# Designing a minibinder against a plasmid maintenance system killer protein

The starting design is an 82-residue minibinder with three helices, and modelling finds no reliable way to seat it on its target, the plasmid maintenance system killer protein from Lactobacillales. Every structure and every effect on binding described here is a computed prediction, not a measurement.

Target sequence: MEYFGETVKLTKVLNDARLRVKKFGSDHSKRIGQRLSEFESASTLDDISRLPPARLHPLHGNYDNHFAVDVGPNWRMIIEGYDRFDELTTKPADAVTIVIVKIEDYH

Starting design: PSEEDLAEMEKLKKEGRELAEQVKRLLERLKQYGFAKFPPTMWMRKIADAKSPEQLRRQVAALKESVAEAKKQLAEFEAAQQ

The two are predicted to dock like this:
């Protein structure tokens, strides 16, 4: 399954482990790398574990129609799933492309 | 939404569409150097589906950042070719 950042800059950072370490620190970069590898190996978003460490779950409110995965204690990767027609979907089984919107510390 | 909000949204949609086309052209050039990891149509749908000026302001800001980064990457690749 392909993944992209919402911006050119974020995509560049996600694709370069050195830039990930510089931006997010060593521990978060390692966990981000693990999540990205899981996305690459998956056929759809439905293949991503709902259990720790990834803990895929839907978001609500300001991030309605988004999902999150964990990338460390109190850190998350917020994502959107797109189907084979390049349209936003909230069904993990239909999501074949992932767009990473934000990686954030949240409490 | 207010009449002023709707006018702002139209201005932002026009700007966003222009920026999205610019990013698309820049990414097509970068693809020749192996930089091919972006869905080219996502931004147009986000602009069309936006429901507030705030959503559009965020999308326009992200597109401006993407134009700047793509131009920087192209300049680096083109300098290496010379």
């Amino acid at each position: 399954m392909e993944y992209f950042g919402e911006t050119v800059k974020l995509t560049k950072v996600l694709n370069d482990a050195r830039l990930r370490v510089k931006k997010f620190g060593s521990d978060h970069s390692k966990r981000i790398g693990q999540r990205l590898s899981e996305f690459e190996s998956a056929s759809t978003l439905d293949d991503i574990s709902r259990l720790p460490p990834a803990r895929l779950h839907p978001l609500h409110g300001n991030y309605d129609n988004h999902f999150a995965v964990d990338v460390g204690p109190n850190w998350r990767m917020i994502i959107e799933g797109y189907d084979r027609f390049d349209e936003l979907t909230t069904k993990p089984a239909d999501a074949v492309t992932i767009v990473i919107v934000k990686i954030e510390d949240y409490h | 939404p207010s009449e002023e909000d709707l006018a702002e949204m139209e201005k932002l949609k026009k700007e966003g569409r222009e920026l999205a086309e610019q990013v698309k052209r820049l990414l097509e050039r970068l693809k020749q150097y192996g930089f091919a990891k972006f869905p080219p149509t996502m931004w147009m749908r986000k602009i069309a589906d936006a429901k507030s000026p705030e959503q559009l302001r965020r999308q326009v800001a992200a597109l401006k950042e993407s134009v700047a980064e793509a131009k920087k990457q192209l300049a680096e690749f083109e300098a290496a070719q010379q």

Each round makes replacements in the binder and is compared with the baseline, the best design so far.

Round 1. Tyrosine in place of Lys46, in helix 2, lowers predicted affinity. A flexible, positive side chain gives way to a neutral ring, so the lost charge may matter, but neither design is placed reliably enough to show this. The starting design remains the baseline.

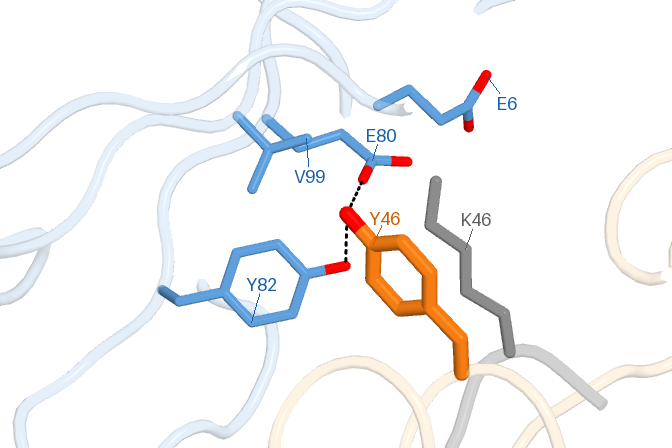
Tyrosine (orange) in place of Lys46 (gray), with target Glu6, Glu80, Tyr82 and Val99 (blue). In every panel, a dashed line is a polar contact in that particular model; the description keeps to bonds found in a majority of the models.

Round 2. Aspartate in place of Ser66, in helix 3, is predicted to be neutral. Adding a negative charge leaves the binder's position on the target unresolved, and the replacement is not kept.

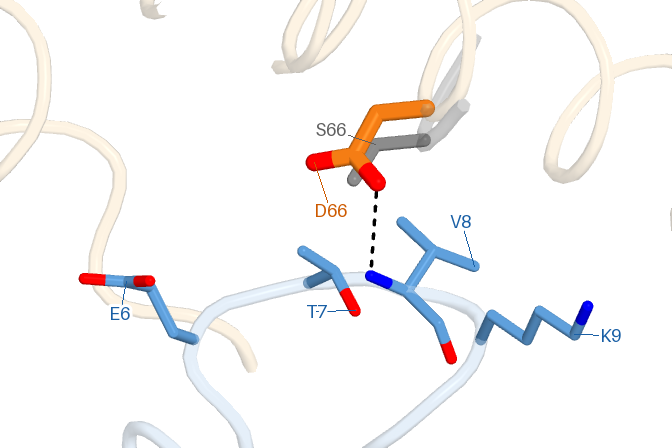
Aspartate in place of Ser66, with target Glu6, Thr7, Val8 and Lys9.

Round 3. With aspartate in place of Glu65, also in helix 3, predicted affinity is about the same. The side chain keeps its charge and loses one carbon. No dependable interface emerges, and the baseline stands.

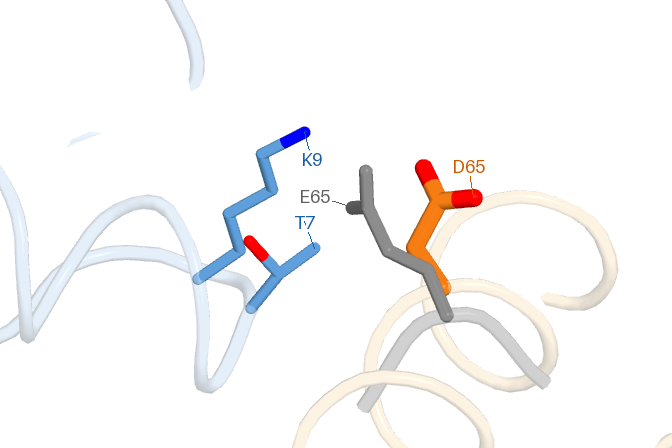
Aspartate in place of Glu65, with target Thr7 and Lys9.

Round 4. Alanine in place of Val23 and asparagine in place of Ser66 are together predicted to be neutral. One trims a hydrophobic side chain in helix 1, and the other enlarges a polar one in helix 3. The binder's placement stays uncertain, and neither is kept.

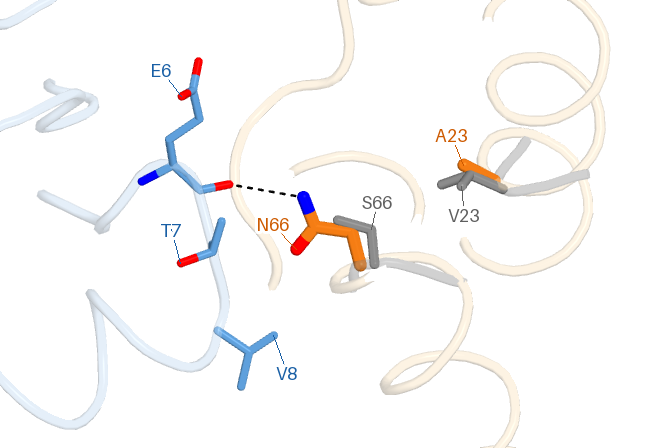
Alanine in place of Val23 and asparagine in place of Ser66, with target Glu6, Thr7 and Val8 and the old binder overlaid on the new pose.

Round 5. Isoleucine in place of Phe38 and serine in place of Pro39 give lower predicted affinity. The loop between helices 1 and 2 loses both an aromatic ring and proline's rigidity. Either loss could matter, but there are no trustworthy contacts to consult. Both replacements are dropped.

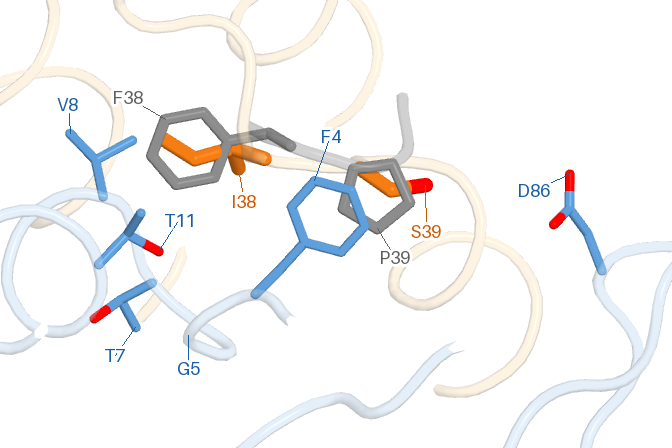
Isoleucine in place of Phe38 and serine in place of Pro39, with target Phe4, Gly5, Thr7 and Val8.

Round 6. Asparagine in place of Glu65, paired with glutamate in place of Gln73, is predicted to be deleterious. In effect, a negative charge moves two turns along helix 3. With no defined interface the cause stays open, and the baseline is unchanged.

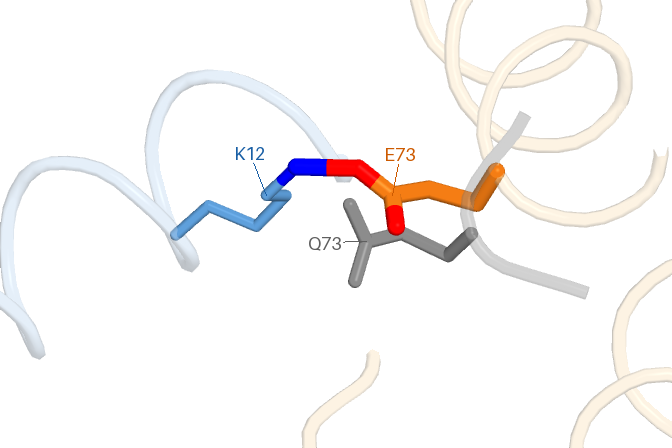
Glutamate in place of Gln73, with target Lys12.

Round 7. With serine in place of Pro39 and glutamine in place of Met42, predicted affinity is lower. The loop and helix 2 each trade a nonpolar side chain for a polar one, and the binder still has no clear seat. Ser39 also appears in round 5, which casts suspicion on it, though neither round isolates it. The pair is discarded.

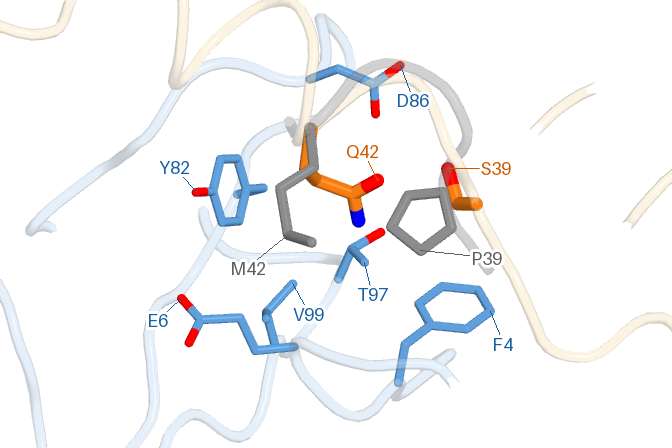
Serine in place of Pro39 and glutamine in place of Met42, with target Phe4, Tyr82, Asp86 and Val99.

Round 8. Threonine in place of Glu65 is predicted to be deleterious and is not kept. Since aspartate is tolerated here, the negative charge may be useful, although no reliable contacts support that inference.

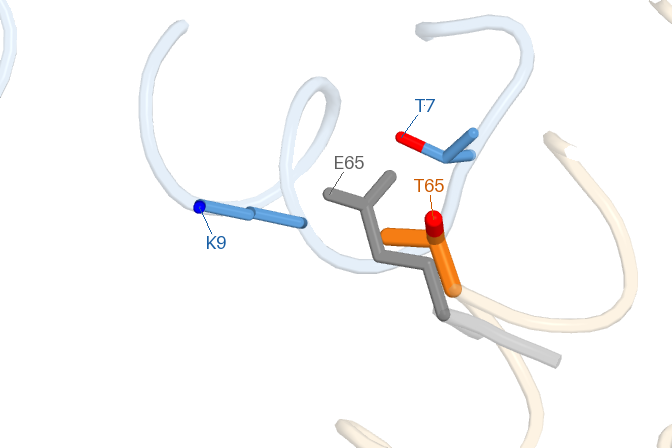
Threonine in place of Glu65, with target Thr7 and Lys9.

Round 9. Leucine in place of Glu65 and tryptophan in place of Gln73 lower predicted affinity. Extra hydrophobic surface on helix 3 does not settle the binder, and the baseline stands. All three variants that remove the charge at position 65 fare worse, though two also alter Gln73.

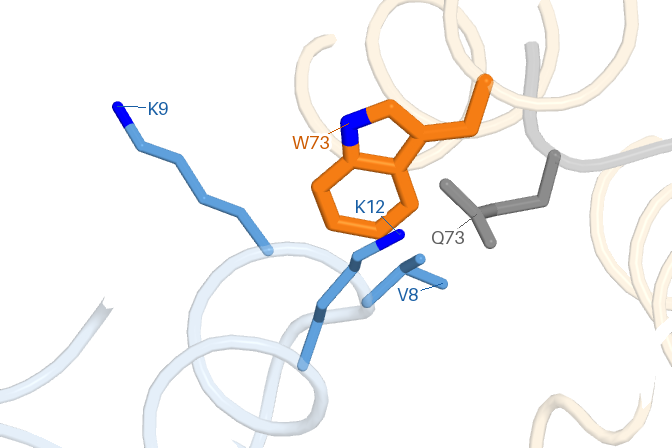
Tryptophan in place of Gln73, with target Val8, Lys9 and Lys12.

Round 10. Tyrosine in place of Thr41 leaves predicted affinity essentially unchanged. A large aromatic ring early in helix 2 brings no well-defined interface, and it is not carried forward.

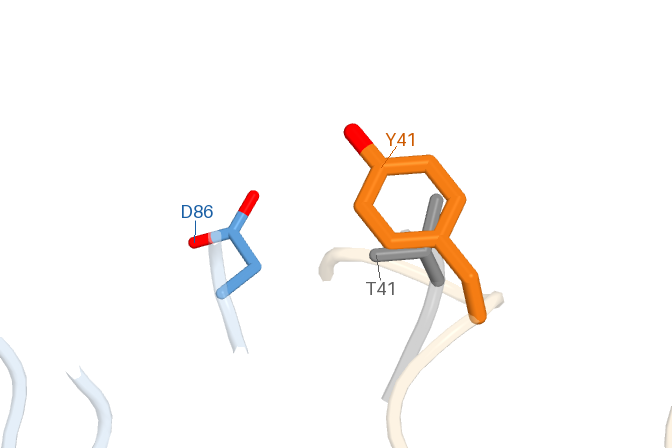
Tyrosine in place of Thr41, with target Asp86.

Round 11. Lysine in place of Arg45 and arginine in place of Lys46 are predicted to be neutral as a pair. Two neighbors in helix 2 swap side chains, preserving the net charge. The binder's placement remains in doubt, and the starting design is still the baseline.

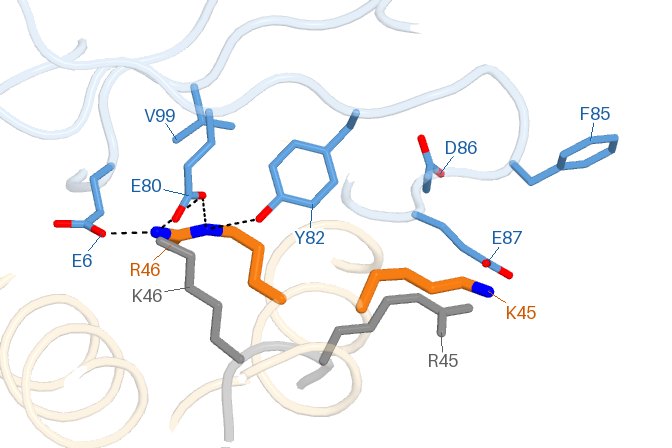
Lysine in place of Arg45 and arginine in place of Lys46, with target Glu6, Glu80, Tyr82, Asp86 and Glu87.

Round 12. With leucine in place of Met42 and arginine in place of Lys46, predicted affinity is higher. The binder now takes a well-defined position, with helix 2 against the target. Leu42 rests on target Tyr82 and Asp86. Arg46 forms salt bridges with target Glu6 and Glu80, and both lies against and hydrogen-bonds to Tyr82. Arginine's broad, positive tip can serve several partners at once, which suits this acidic patch. Yet Arg46 brings no gain in round 11, so the benefit may depend on Leu42 or on the combination. Both enter the baseline.

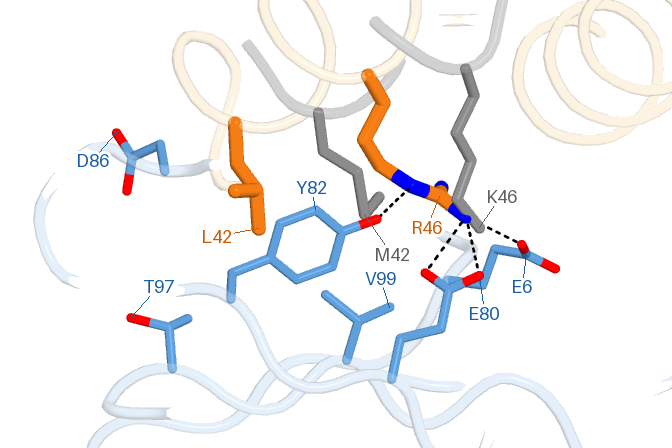
Leucine in place of Met42 and arginine in place of Lys46, with target Glu6, Glu80, Tyr82 and Asp86.

Round 13. Phenylalanine in place of Leu27 and aspartate in place of Arg46 are predicted to be strongly deleterious. The binder loses its defined position. Leu27, in helix 1, only grazes target Val8 in the baseline, whereas Arg46 bridges two glutamates that would repel an aspartate. Charge reversal is the likelier cause, although the bulkier Phe27 may contribute. Neither is kept.

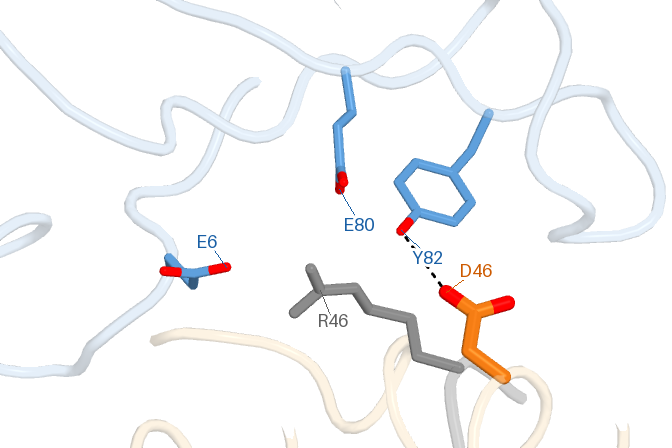
Aspartate in place of Arg46, with target Glu6, Glu80 and Tyr82.

Round 14. Asparagine in place of Gly34 and proline in place of Ala36 raise predicted affinity. Neither original loop residue has a lasting contact with the target, nor does Asn34, but Pro36 brushes target Thr11, Lys12 and Asn15. The binder's Leu42 also gains contact with target Val99. Proline may stiffen the loop in a useful shape, though the two effects cannot be separated. Both are carried forward.

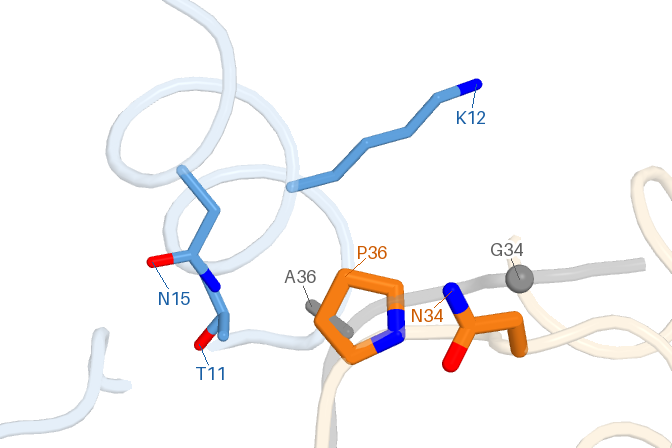
Asparagine in place of Gly34 and proline in place of Ala36, with target Thr11, Lys12 and Asn15.

Round 15. With isoleucine in place of Pro39 and glutamate in place of Arg45, predicted affinity is far lower. In the baseline, Pro39 sits against target Phe4, while Arg45 lies along target Asp86 and forms a salt bridge with Glu87. The variant can no longer be placed reliably. Repulsion from that acidic loop, loss of the proline's fit, or both could be responsible, and the pair is dropped.

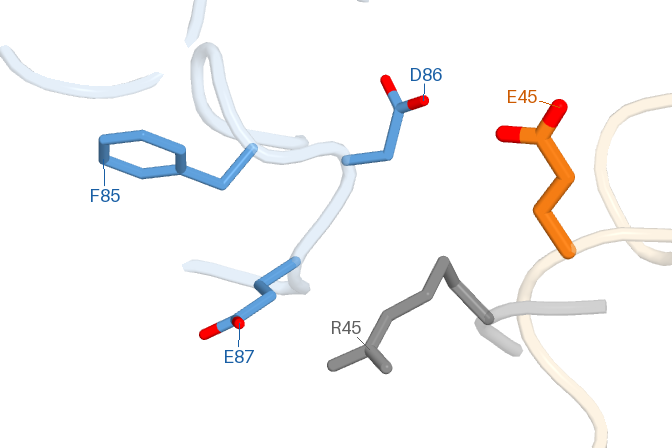
Glutamate in place of Arg45, with target Phe85, Asp86 and Glu87 and the variant overlaid on the earlier design's pose.

Round 16. Lysine in place of Arg45, this time alone, is predicted to be beneficial. Lysine keeps the contact with target Asp86 and the salt bridge to Glu87, so its own contacts do not explain the gain. Elsewhere, the binder's Trp43 comes against target Gly5 and Val99 and hydrogen-bonds to the backbone of Glu6, while Leu42 leaves Val99. This suggests a shift in how helix 2 sits. Lys45 joins the baseline.

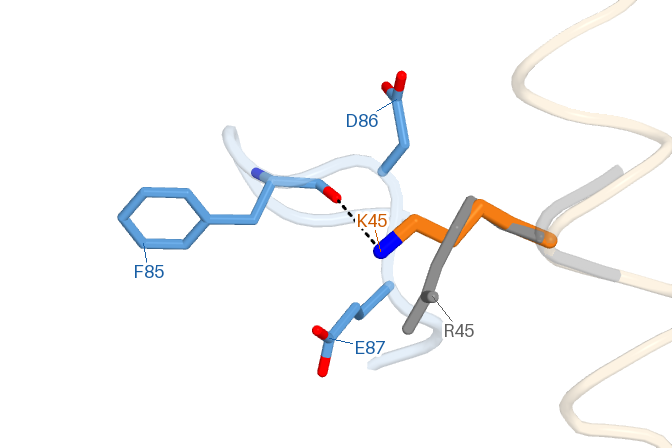
Lysine in place of Arg45, with target Phe85, Asp86 and Glu87.

Round 17. Valine in place of Lys37, in the loop, lowers predicted affinity. A salt bridge to target Glu2 gives way to a glancing contact with Phe4. The binder's Phe38 and Glu65 gain contacts, but Trp43 loses its hydrogen bond and its contact with target Gly5, and Leu27 leaves target Val8. The new packing apparently fails to offset these losses, so Lys37 stays.

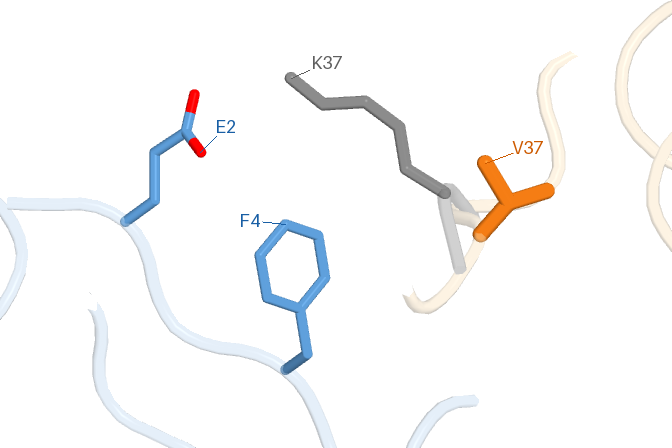
Valine in place of Lys37, with target Glu2 and Phe4.

Round 18. With methionine in place of Trp43, in helix 2, predicted affinity is much higher. Tryptophan touches target Gly5, Glu6 and Val99 and hydrogen-bonds to the Glu6 backbone, whereas methionine keeps only Val99. Meanwhile, the binder's Phe38 settles against target Glu6 and Thr7, and Leu27 loses touch with Val8. A slimmer, flexible side chain may let its neighbors fit better, even while making fewer contacts itself. Met43 is kept.

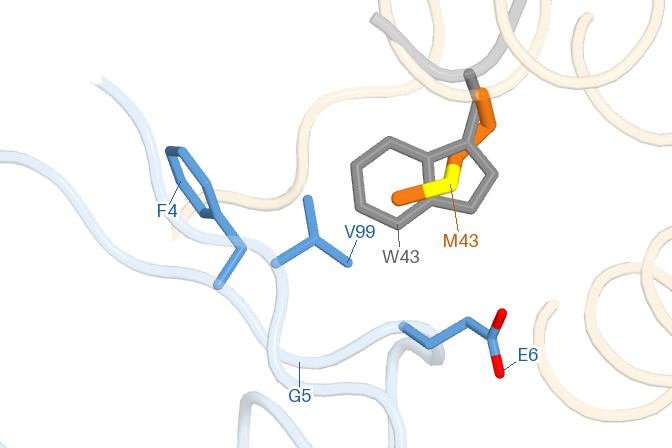
Methionine in place of Trp43, with target Phe4, Gly5, Glu6 and Val99.

Round 19. Tyrosine in place of Gln59, in helix 3, is predicted to be beneficial. Glutamine has no persistent target contact, while tyrosine just reaches target Glu6, Glu80 and Tyr82, the partners of Arg46. The ring may help shelter that network, though such light contacts are thin evidence. Tyr59 is kept.

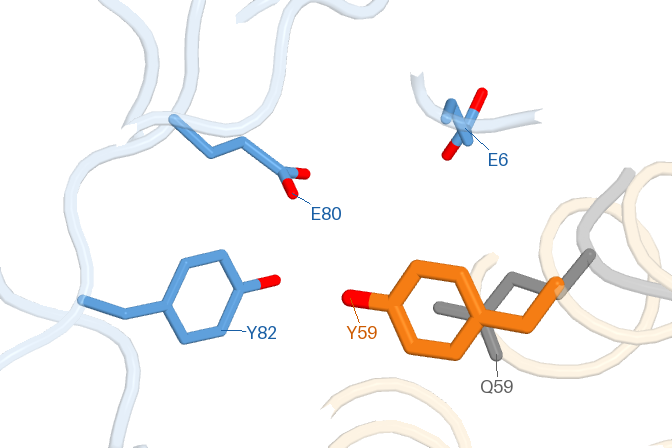
Tyrosine in place of Gln59, with target Glu6, Glu80 and Tyr82.

The design from round 19 is the best overall, with much higher predicted affinity than the start and a confidently modelled interface. It carries Asn34, Pro36, Leu42, Met43, Lys45, Arg46 and Tyr59.

Final design: PSEEDLAEMEKLKKEGRELAEQVKRLLERLKQYNFPKFPPTLMMKRIADAKSPEQLRRYVAALKESVAEAKKQLAEFEAAQQ

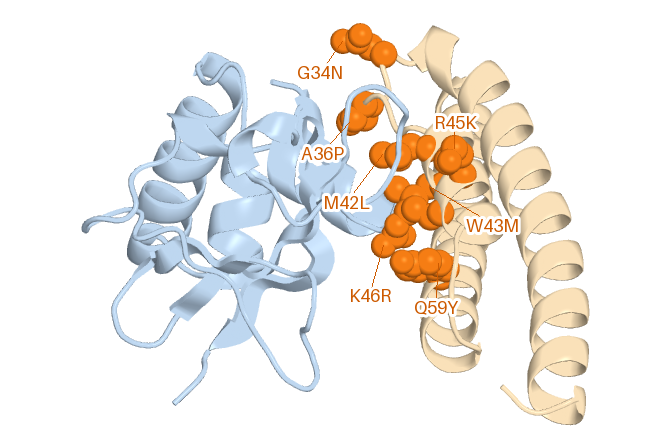
The final complex, with the target pale blue, the binder pale orange and the side chains that differ from the start as orange spheres.

Against this target, the predictions favor positive side chains facing the acidic patches. The binder's Arg46 and Arg58 pair with target Glu6 and Glu80, and Lys45 pairs with target Glu87. Nearby, they favor medium-sized hydrophobic residues, with Leu42 on target Tyr82 and Met43 on target Val99, and a tyrosine at binder position 59.

The binder's loop supplies rings for packing: Phe35 and Phe38 meet target Val8, Pro36 meets Asn15, and Pro39 meets Phe4. Helix 3 supplies polar partners. Its Glu65 hydrogen-bonds to target Thr7 and its Ser66 to the backbone of target Val8, while Glu69 and Gln73 engage target Lys12.

The predictions argue against tryptophan at binder position 43, valine at 37 and loss of the negative charge at 65. They also disfavor acidic residues at 45 or 46 and the loss of Pro39 or Gln73, although that evidence comes only from paired replacements.